# Reading a minibinder's interface with Cas2

The binder covers a surface made largely of beta strands, bordered by loops and an arginine-bearing helix, on the CRISPR-associated endoribonuclease Cas2 from Cyanophyceae.

Target sequence: MRWVVAYDSTCNKRRRKLAMLLEGYGVRVQESVFECELAEGRFVQLQARLKQLIRPEQDALRLWPLSRRNCARIINLGTPVMTPSTNDVVV

Starting minibinder, 94 residues: MSLRELAELGERVVKSLVEFDELIIIAHSDEGKDFISLITVKGDVTKIFGIVREGKEVDVELTAVSDNADYEEAKKLYEEFKEKFLKAVEEAEQ

Backbone model:
């Protein structure tokens, strides 16, 4: 199943740790946003690890499913400036 | 202008361009750069409007995620967002 994971932390060190953790599970699609295609067991593992890193009084963590279909498309435009892809936007 | 004010400009522009059920705004500063993500969710469609500011330079991005994401639709939305947002920033800094 495909998930979007977004985090909002005021601590730069913790944000970097969250990013490093999430890079092991999925693809960074924006500065604080990851897309992860995970089997159920891996998703439960990821949630547990995220909970260990966040500070609930200071951080926000949001996870939501993208689709019941595993065919979601990702199109990235602009960053790090207008460097357009001619055919394949997702890379 | 402040990071909060920049995010509020982004929010205003996104609201003028996109219908959504939920809007999530993430903003922070790190190593002299400001980062904002405005995330719109409607059904199984997610769109992420990214803003990066370093000094006077402001850059934008769009990430569109859905089962039927269309490149030409995403490109048009990206160009509209970029045009409106950068104009709003320019006007606010006058």

All structures and binding outcomes here are computed predictions of the interface, untested by experiment. Each candidate is made from the incumbent, the best design so far, and compared with it. Substitutions always refer to the binder.

## 1. A64V

Q: What does A64V do on binder strand 4?

A: Predicted binding is about the same, so alanine stays. Both residues form a backbone hydrogen bond with target I75, and valine's extra carbons add no contact.

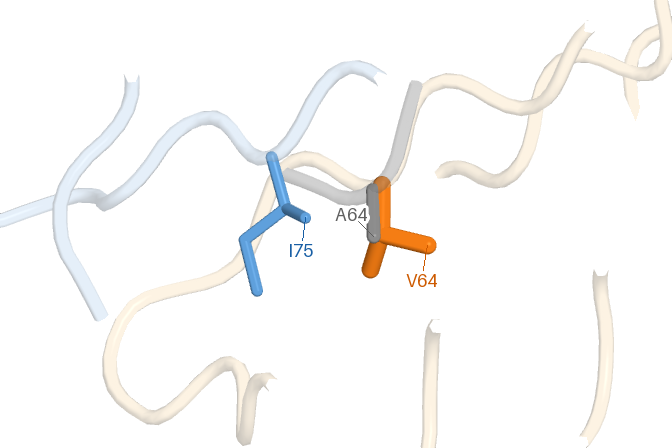
A64V beside target I75, with the old side chain gray, the new one orange and the target blue. Each close-up shows one of several predicted models, with close polar atoms joined by dashes; the discussion ignores those that don't recur across predictions.

## 2. S37Q

Q: How does S37Q fare on strand 2?

A: It is predicted to improve binding and is carried forward. Serine only grazes target Q30, whereas glutamine lies against target E31 and hydrogen-bonds to the backbone and side chain of target S32. The longer side chain probably brings these polar partners within reach.

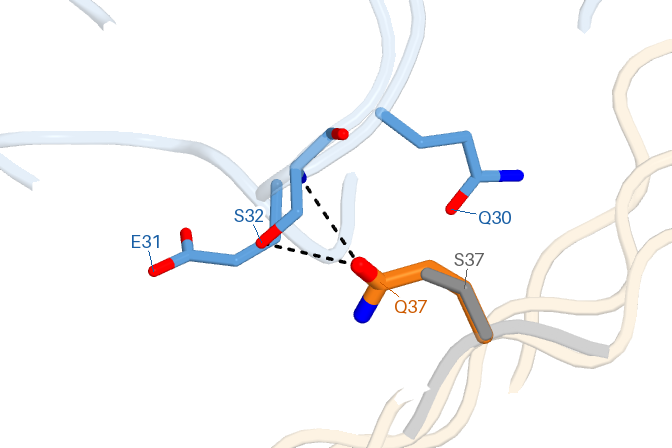
S37Q with target Q30, E31 and S32.

## 3. I24T

Q: What follows from I24T on strand 1?

A: Predicted binding holds level, and the incumbent stays. Packing against target R62 and W64 gives way to a hydrogen bond with R62. Target W64 also switches hydrogen-bond partners from binder T46 to E22, so gains and losses may cancel.

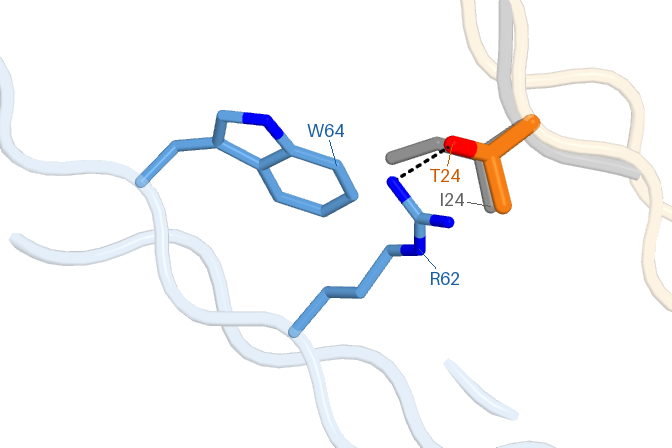
I24T with target R62 and W64.

## 4. D30E/L62Q/Y78W

Q: How does D30E/L62Q/Y78W compare with the incumbent?

A: It is predicted to impair binding severely and is dropped. In the incumbent, D30 hydrogen-bonds to target N12 and forms a salt bridge with target R16, L62 pairs its backbone with target L77, and Y78 rests on target L77 and G78. The candidate cannot be placed reliably, and no single substitution can be blamed.

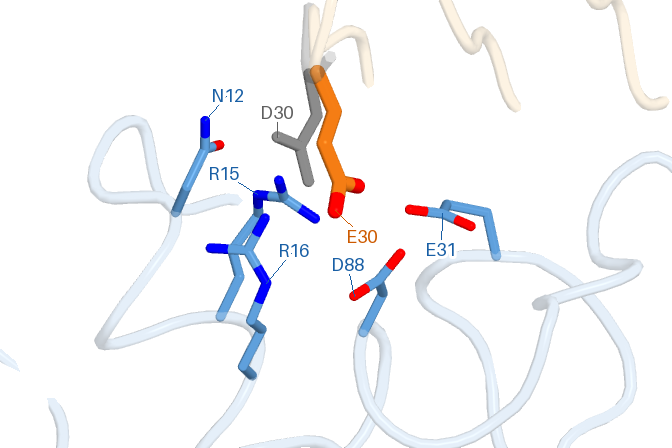
D30E, laid onto the earlier design's pose, near target N12, R15 and R16.

## 5. A64V

Q: What does A64V do with binder Q37 present?

A: Predicted binding again hardly moves, and alanine remains. The backbone bond to target I75 persists, while added packing between binder Q37 and target Q30 brings no evident benefit.

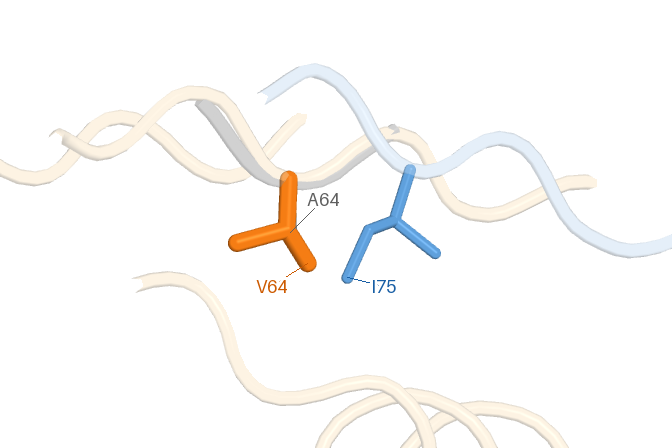
A64V beside target I75.

## 6. H28Y

Q: What happens when H28Y exchanges rings on strand 1?

A: The exchange is predicted to impair binding greatly, so histidine stays. Tyrosine still touches target R15 but loses histidine's hydrogen bond to it and the packing against target E31. The larger ring may put its polar group in an unsuitable place.

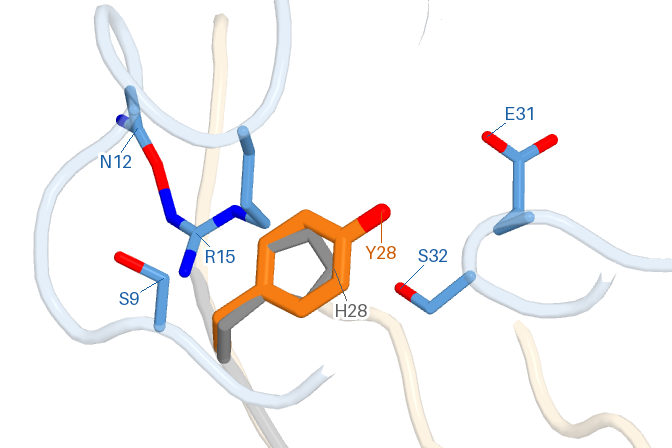
H28Y with target N12, R15 and E31.

## 7. I26V/S66L/A69W

Q: What is the effect of I26V/S66L/A69W?

A: This set is predicted to impair binding and is discarded. Binder V26 keeps target D8 but loses target S32. L66 lacks serine's backbone pairing with target R73, while binder W69 trades packing against target R73 and I75 for a backbone hydrogen bond to R73. Disturbed strand pairing may outweigh new bonds to target N70, though no substitution is tested alone.

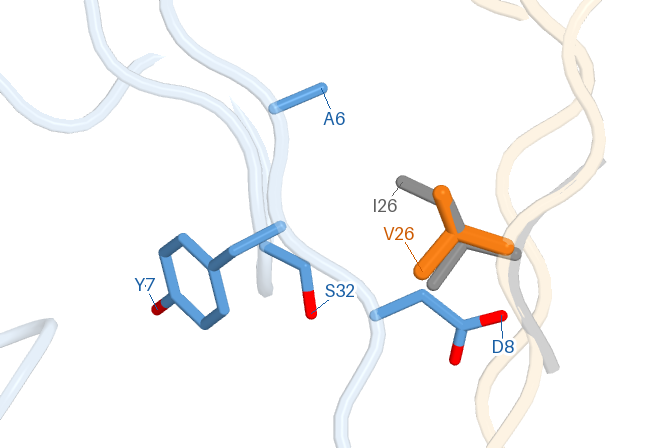
I26V with target D8 and S32.

## 8. I24T/I26L/Q37K

Q: Where does I24T/I26L/Q37K rank?

A: Far below the incumbent, which stays: it is predicted to impair binding sharply. The original residues contact target R62, W64, D8, E31 and S32, but the candidate has no dependable bound arrangement. Since I24T alone is roughly neutral, suspicion falls on I26L, Q37K or the combination.

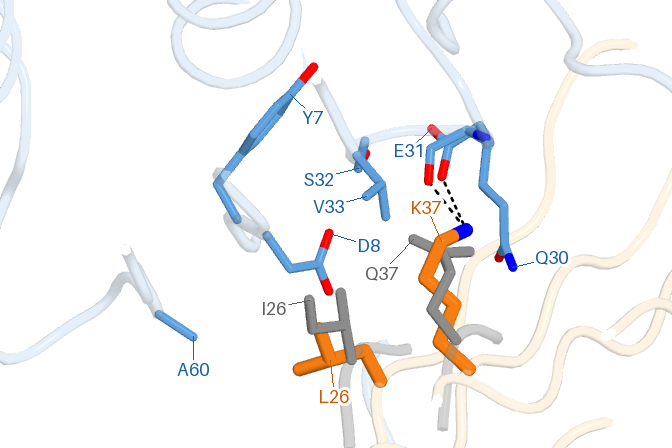
Q37K and I26L with target D8, E31 and S32.

## 9. V65I

Q: What comes of V65I on strand 4?

A: Isoleucine is predicted to improve binding and joins the incumbent. Its partners remain target L66 and I74, so the extra carbon presumably fills this hydrophobic patch more snugly.

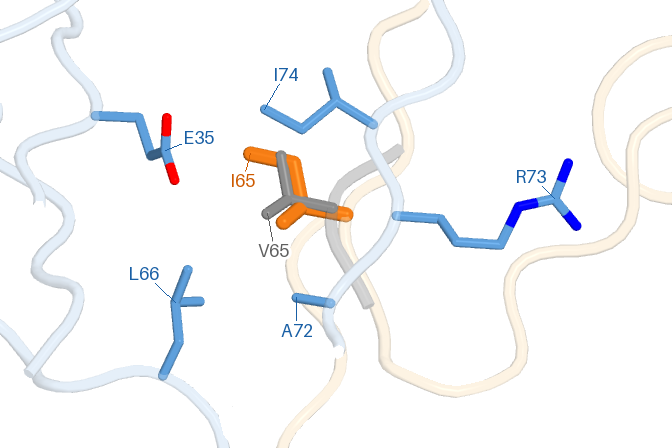
V65I with target L66 and I74.

## 10. I48Q

Q: How does the interface respond to I48Q on strand 3?

A: Glutamine is predicted to impair binding heavily and is rejected. Isoleucine sits against target Q30 and V33, with its backbone hydrogen-bonded to Q30. No trustworthy placement emerges for the candidate, perhaps because a polar amide is costly to bury here.

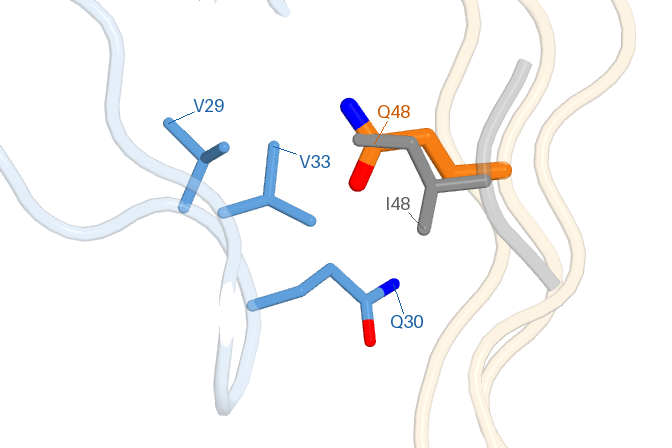
I48Q, laid onto the earlier design's pose, near target V29, Q30 and V33.

## 11. F35Y/Q37N/I48V

Q: What does F35Y/Q37N/I48V do?

A: The trio is predicted to impair binding greatly and is not kept. Binder Y35 and V48 retain their predecessors' partners. The shorter N37 keeps the bond to the target S32 backbone and gains one to target Q30, but loses target E31 and the S32 side chain. These modest shifts do not clearly explain so large a drop.

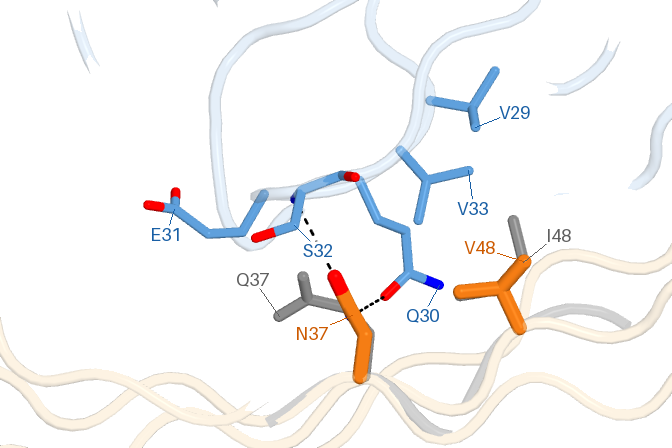
Q37N and I48V with target Q30, E31, S32 and V33.

## 12. H28Q

Q: How does H28Q fare?

A: It is predicted to impair binding strongly, and histidine remains. Glutamine hydrogen-bonds to target S32 instead of R15 and loses target E31, while binder Q37 gives up a bond to S32. Tyrosine forfeits the same histidine contacts, suggesting that both ring shape and nitrogen placement matter.

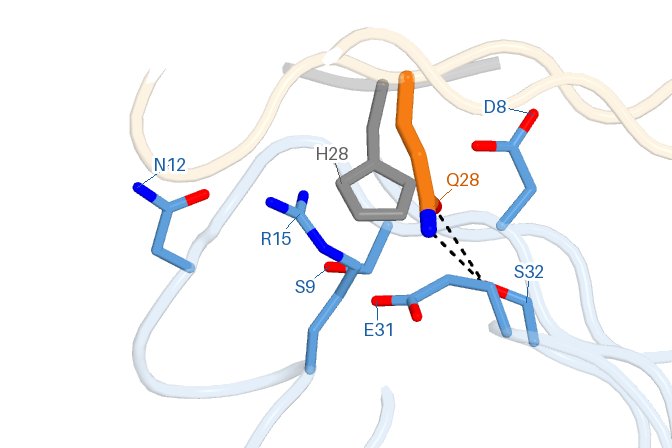
H28Q with target R15, E31 and S32.

## 13. T46I

Q: What follows from T46I on strand 3?

A: This substitution is predicted to improve binding and is adopted. Threonine's hydrogen bond to target W64 is replaced by packing against target V4 and W64. A hydrocarbon side chain seems to suit these largely nonpolar neighbours better than a hydroxyl.

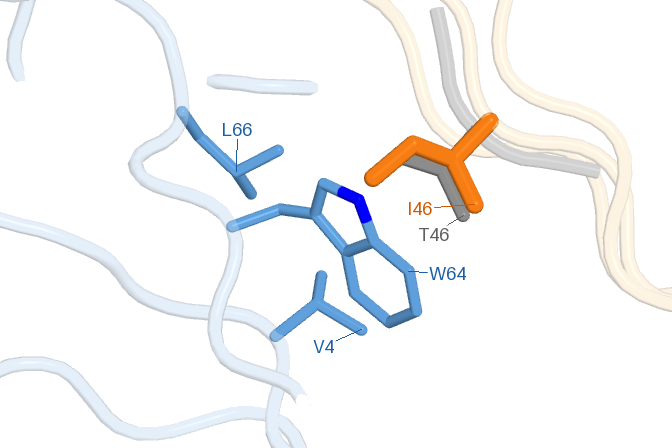
T46I with target V4, W64 and L66.

## 14. G50T

Q: What happens when G50T adds a side chain to strand 3?

A: The addition is predicted to impair binding severely, so glycine stays. Threonine hydrogen-bonds to target Q30, which glycine only brushes. However, Q30 loses its packing with binder Q37 and its bond to the binder I48 backbone, and binder I39 leaves target W64. Glycine may leave room for its neighbours to settle.

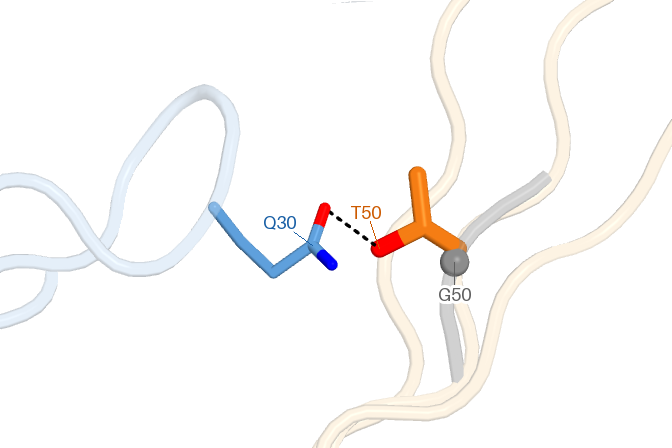
G50T beside target Q30.

## 15. E22D

Q: What is the effect of E22D on strand 1?

A: Predicted binding is essentially unchanged, and the incumbent stands. The shorter aspartate loses the hydrogen bond to target W64 and finds no lasting partner, which suggests that this bond contributes little.

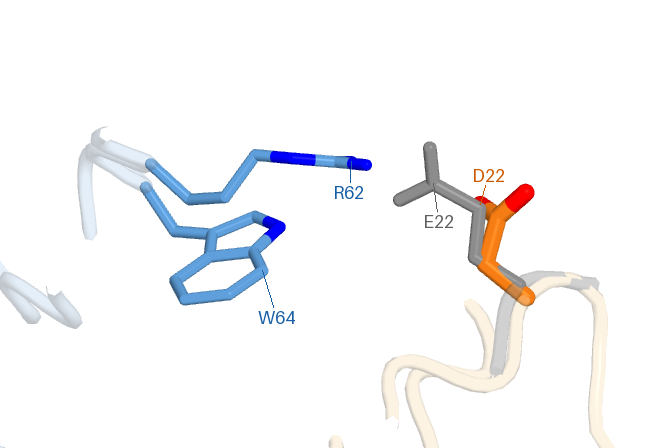
E22D with target R62 and W64.

## 16. I26H/S29L/K33I

Q: How does I26H/S29L/K33I compare?

A: It is predicted to impair binding by a wide margin and is dropped. Binder H26 keeps target D8 and adds target A60, but position 29 loses its backbone bond to target N12, and position 33 leaves target V81. Binder H28 also exchanges target E31 for D8. Any of these changes could contribute.

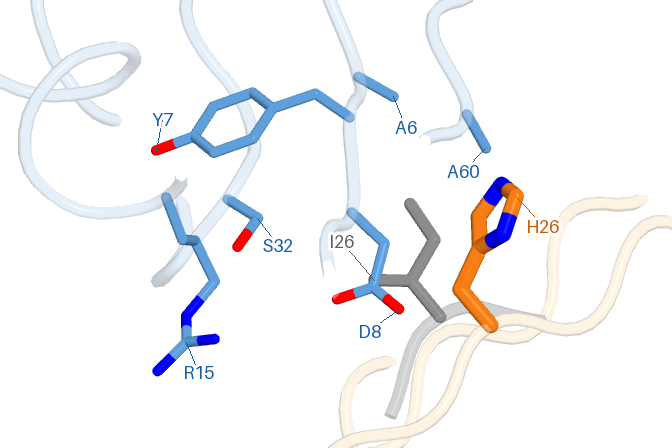
I26H with target D8, S32 and A60.

## 17. I48T/V60Y/A69W

Q: What comes of I48T/V60Y/A69W?

A: The combination is predicted to impair binding greatly and is set aside. Binder T48 hydrogen-bonds to target Q30 but loses target V33. Y60, like valine, only skims the target, and binder W69 keeps target I75 without R73. The result fits a need for nonpolar bulk at position 48, without isolating it.

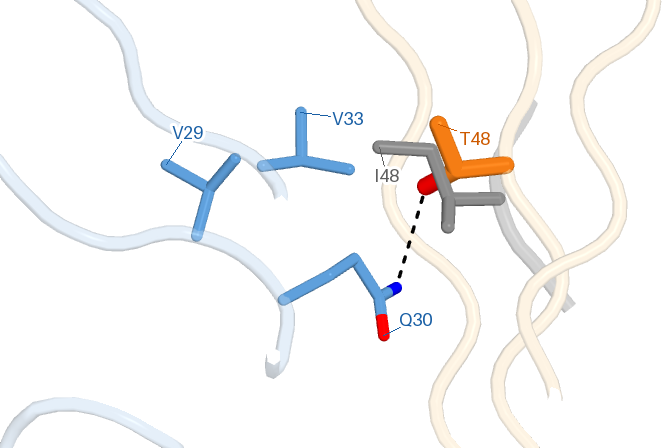
I48T with target V29, Q30 and V33.

## 18. I24T/V41K/E61A

Q: What does I24T/V41K/E61A do?

A: It is predicted to improve binding, and all three substitutions are kept. Binder T24 and K41 still lie against target W64, though T24 loses target R62. A61 keeps target P80 and exchanges target Q30 for G78. Elsewhere, binder Q37 reaches target V33, and binder D30 gains a salt bridge to target R15 while nearing the like-charged target E31. These gains may outweigh losses such as the salt bridge from binder D67 to target R69, but the credit belongs to the set.

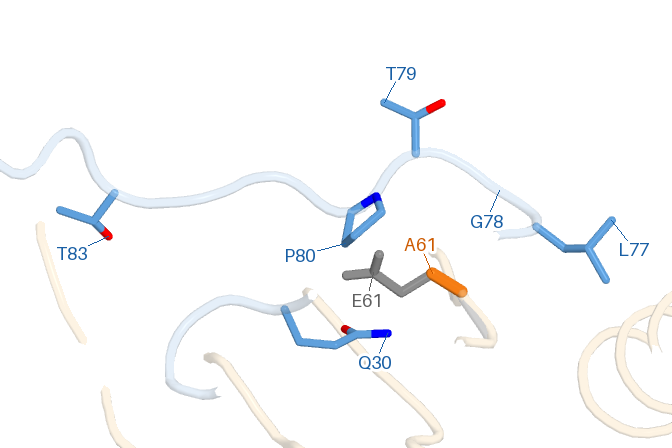
E61A with target Q30, G78 and P80.

## The resulting design

Candidate 18 is the best overall. It carries I24T/S37Q/V41K/T46I/E61A/V65I, has a confidently modelled interface, and is predicted to bind far better than the start.

Final sequence: MSLRELAELGERVVKSLVEFDELTIIAHSDEGKDFIQLITKKGDVIKIFGIVREGKEVDVALTAISDNADYEEAKKLYEEFKEKFLKAVEEAEQ

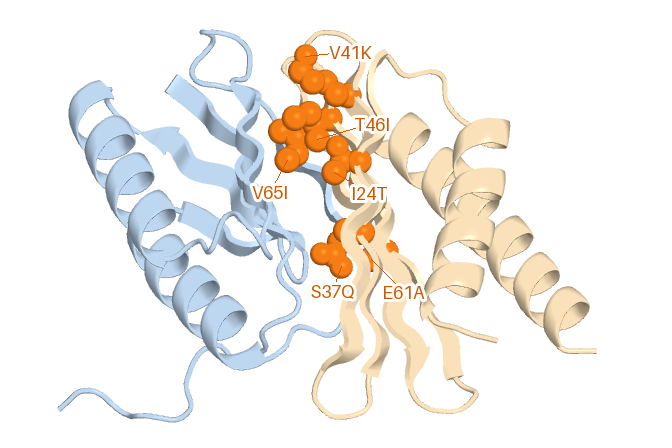
The final complex, with the target pale blue, the binder pale orange and side chains that differ from the start as orange spheres.

## What this target wants

The predictions favor a binder strand whose backbone at positions 62, 64 and 66 pairs with target L77, I75 and R73. Nearby they favor hydrophobic side chains: I46 against target V4, W64 and L66, I65 against target L66 and I74, and I48 against target Q30 and V33.

On the polar side, they favor binder Q37 reaching target E31 and S32, and binder H28 meeting target R15 and E31. The best design also keeps the acidic D30 beside target R15 and R16, though that residue is never varied alone.

Binder positions 22, 24 and 64 tolerate the substitutions tried. The predictions argue against replacing H28 with tyrosine or glutamine, making position 48 polar, or crowding G50 with threonine, even when the substitution offers a new hydrogen bond.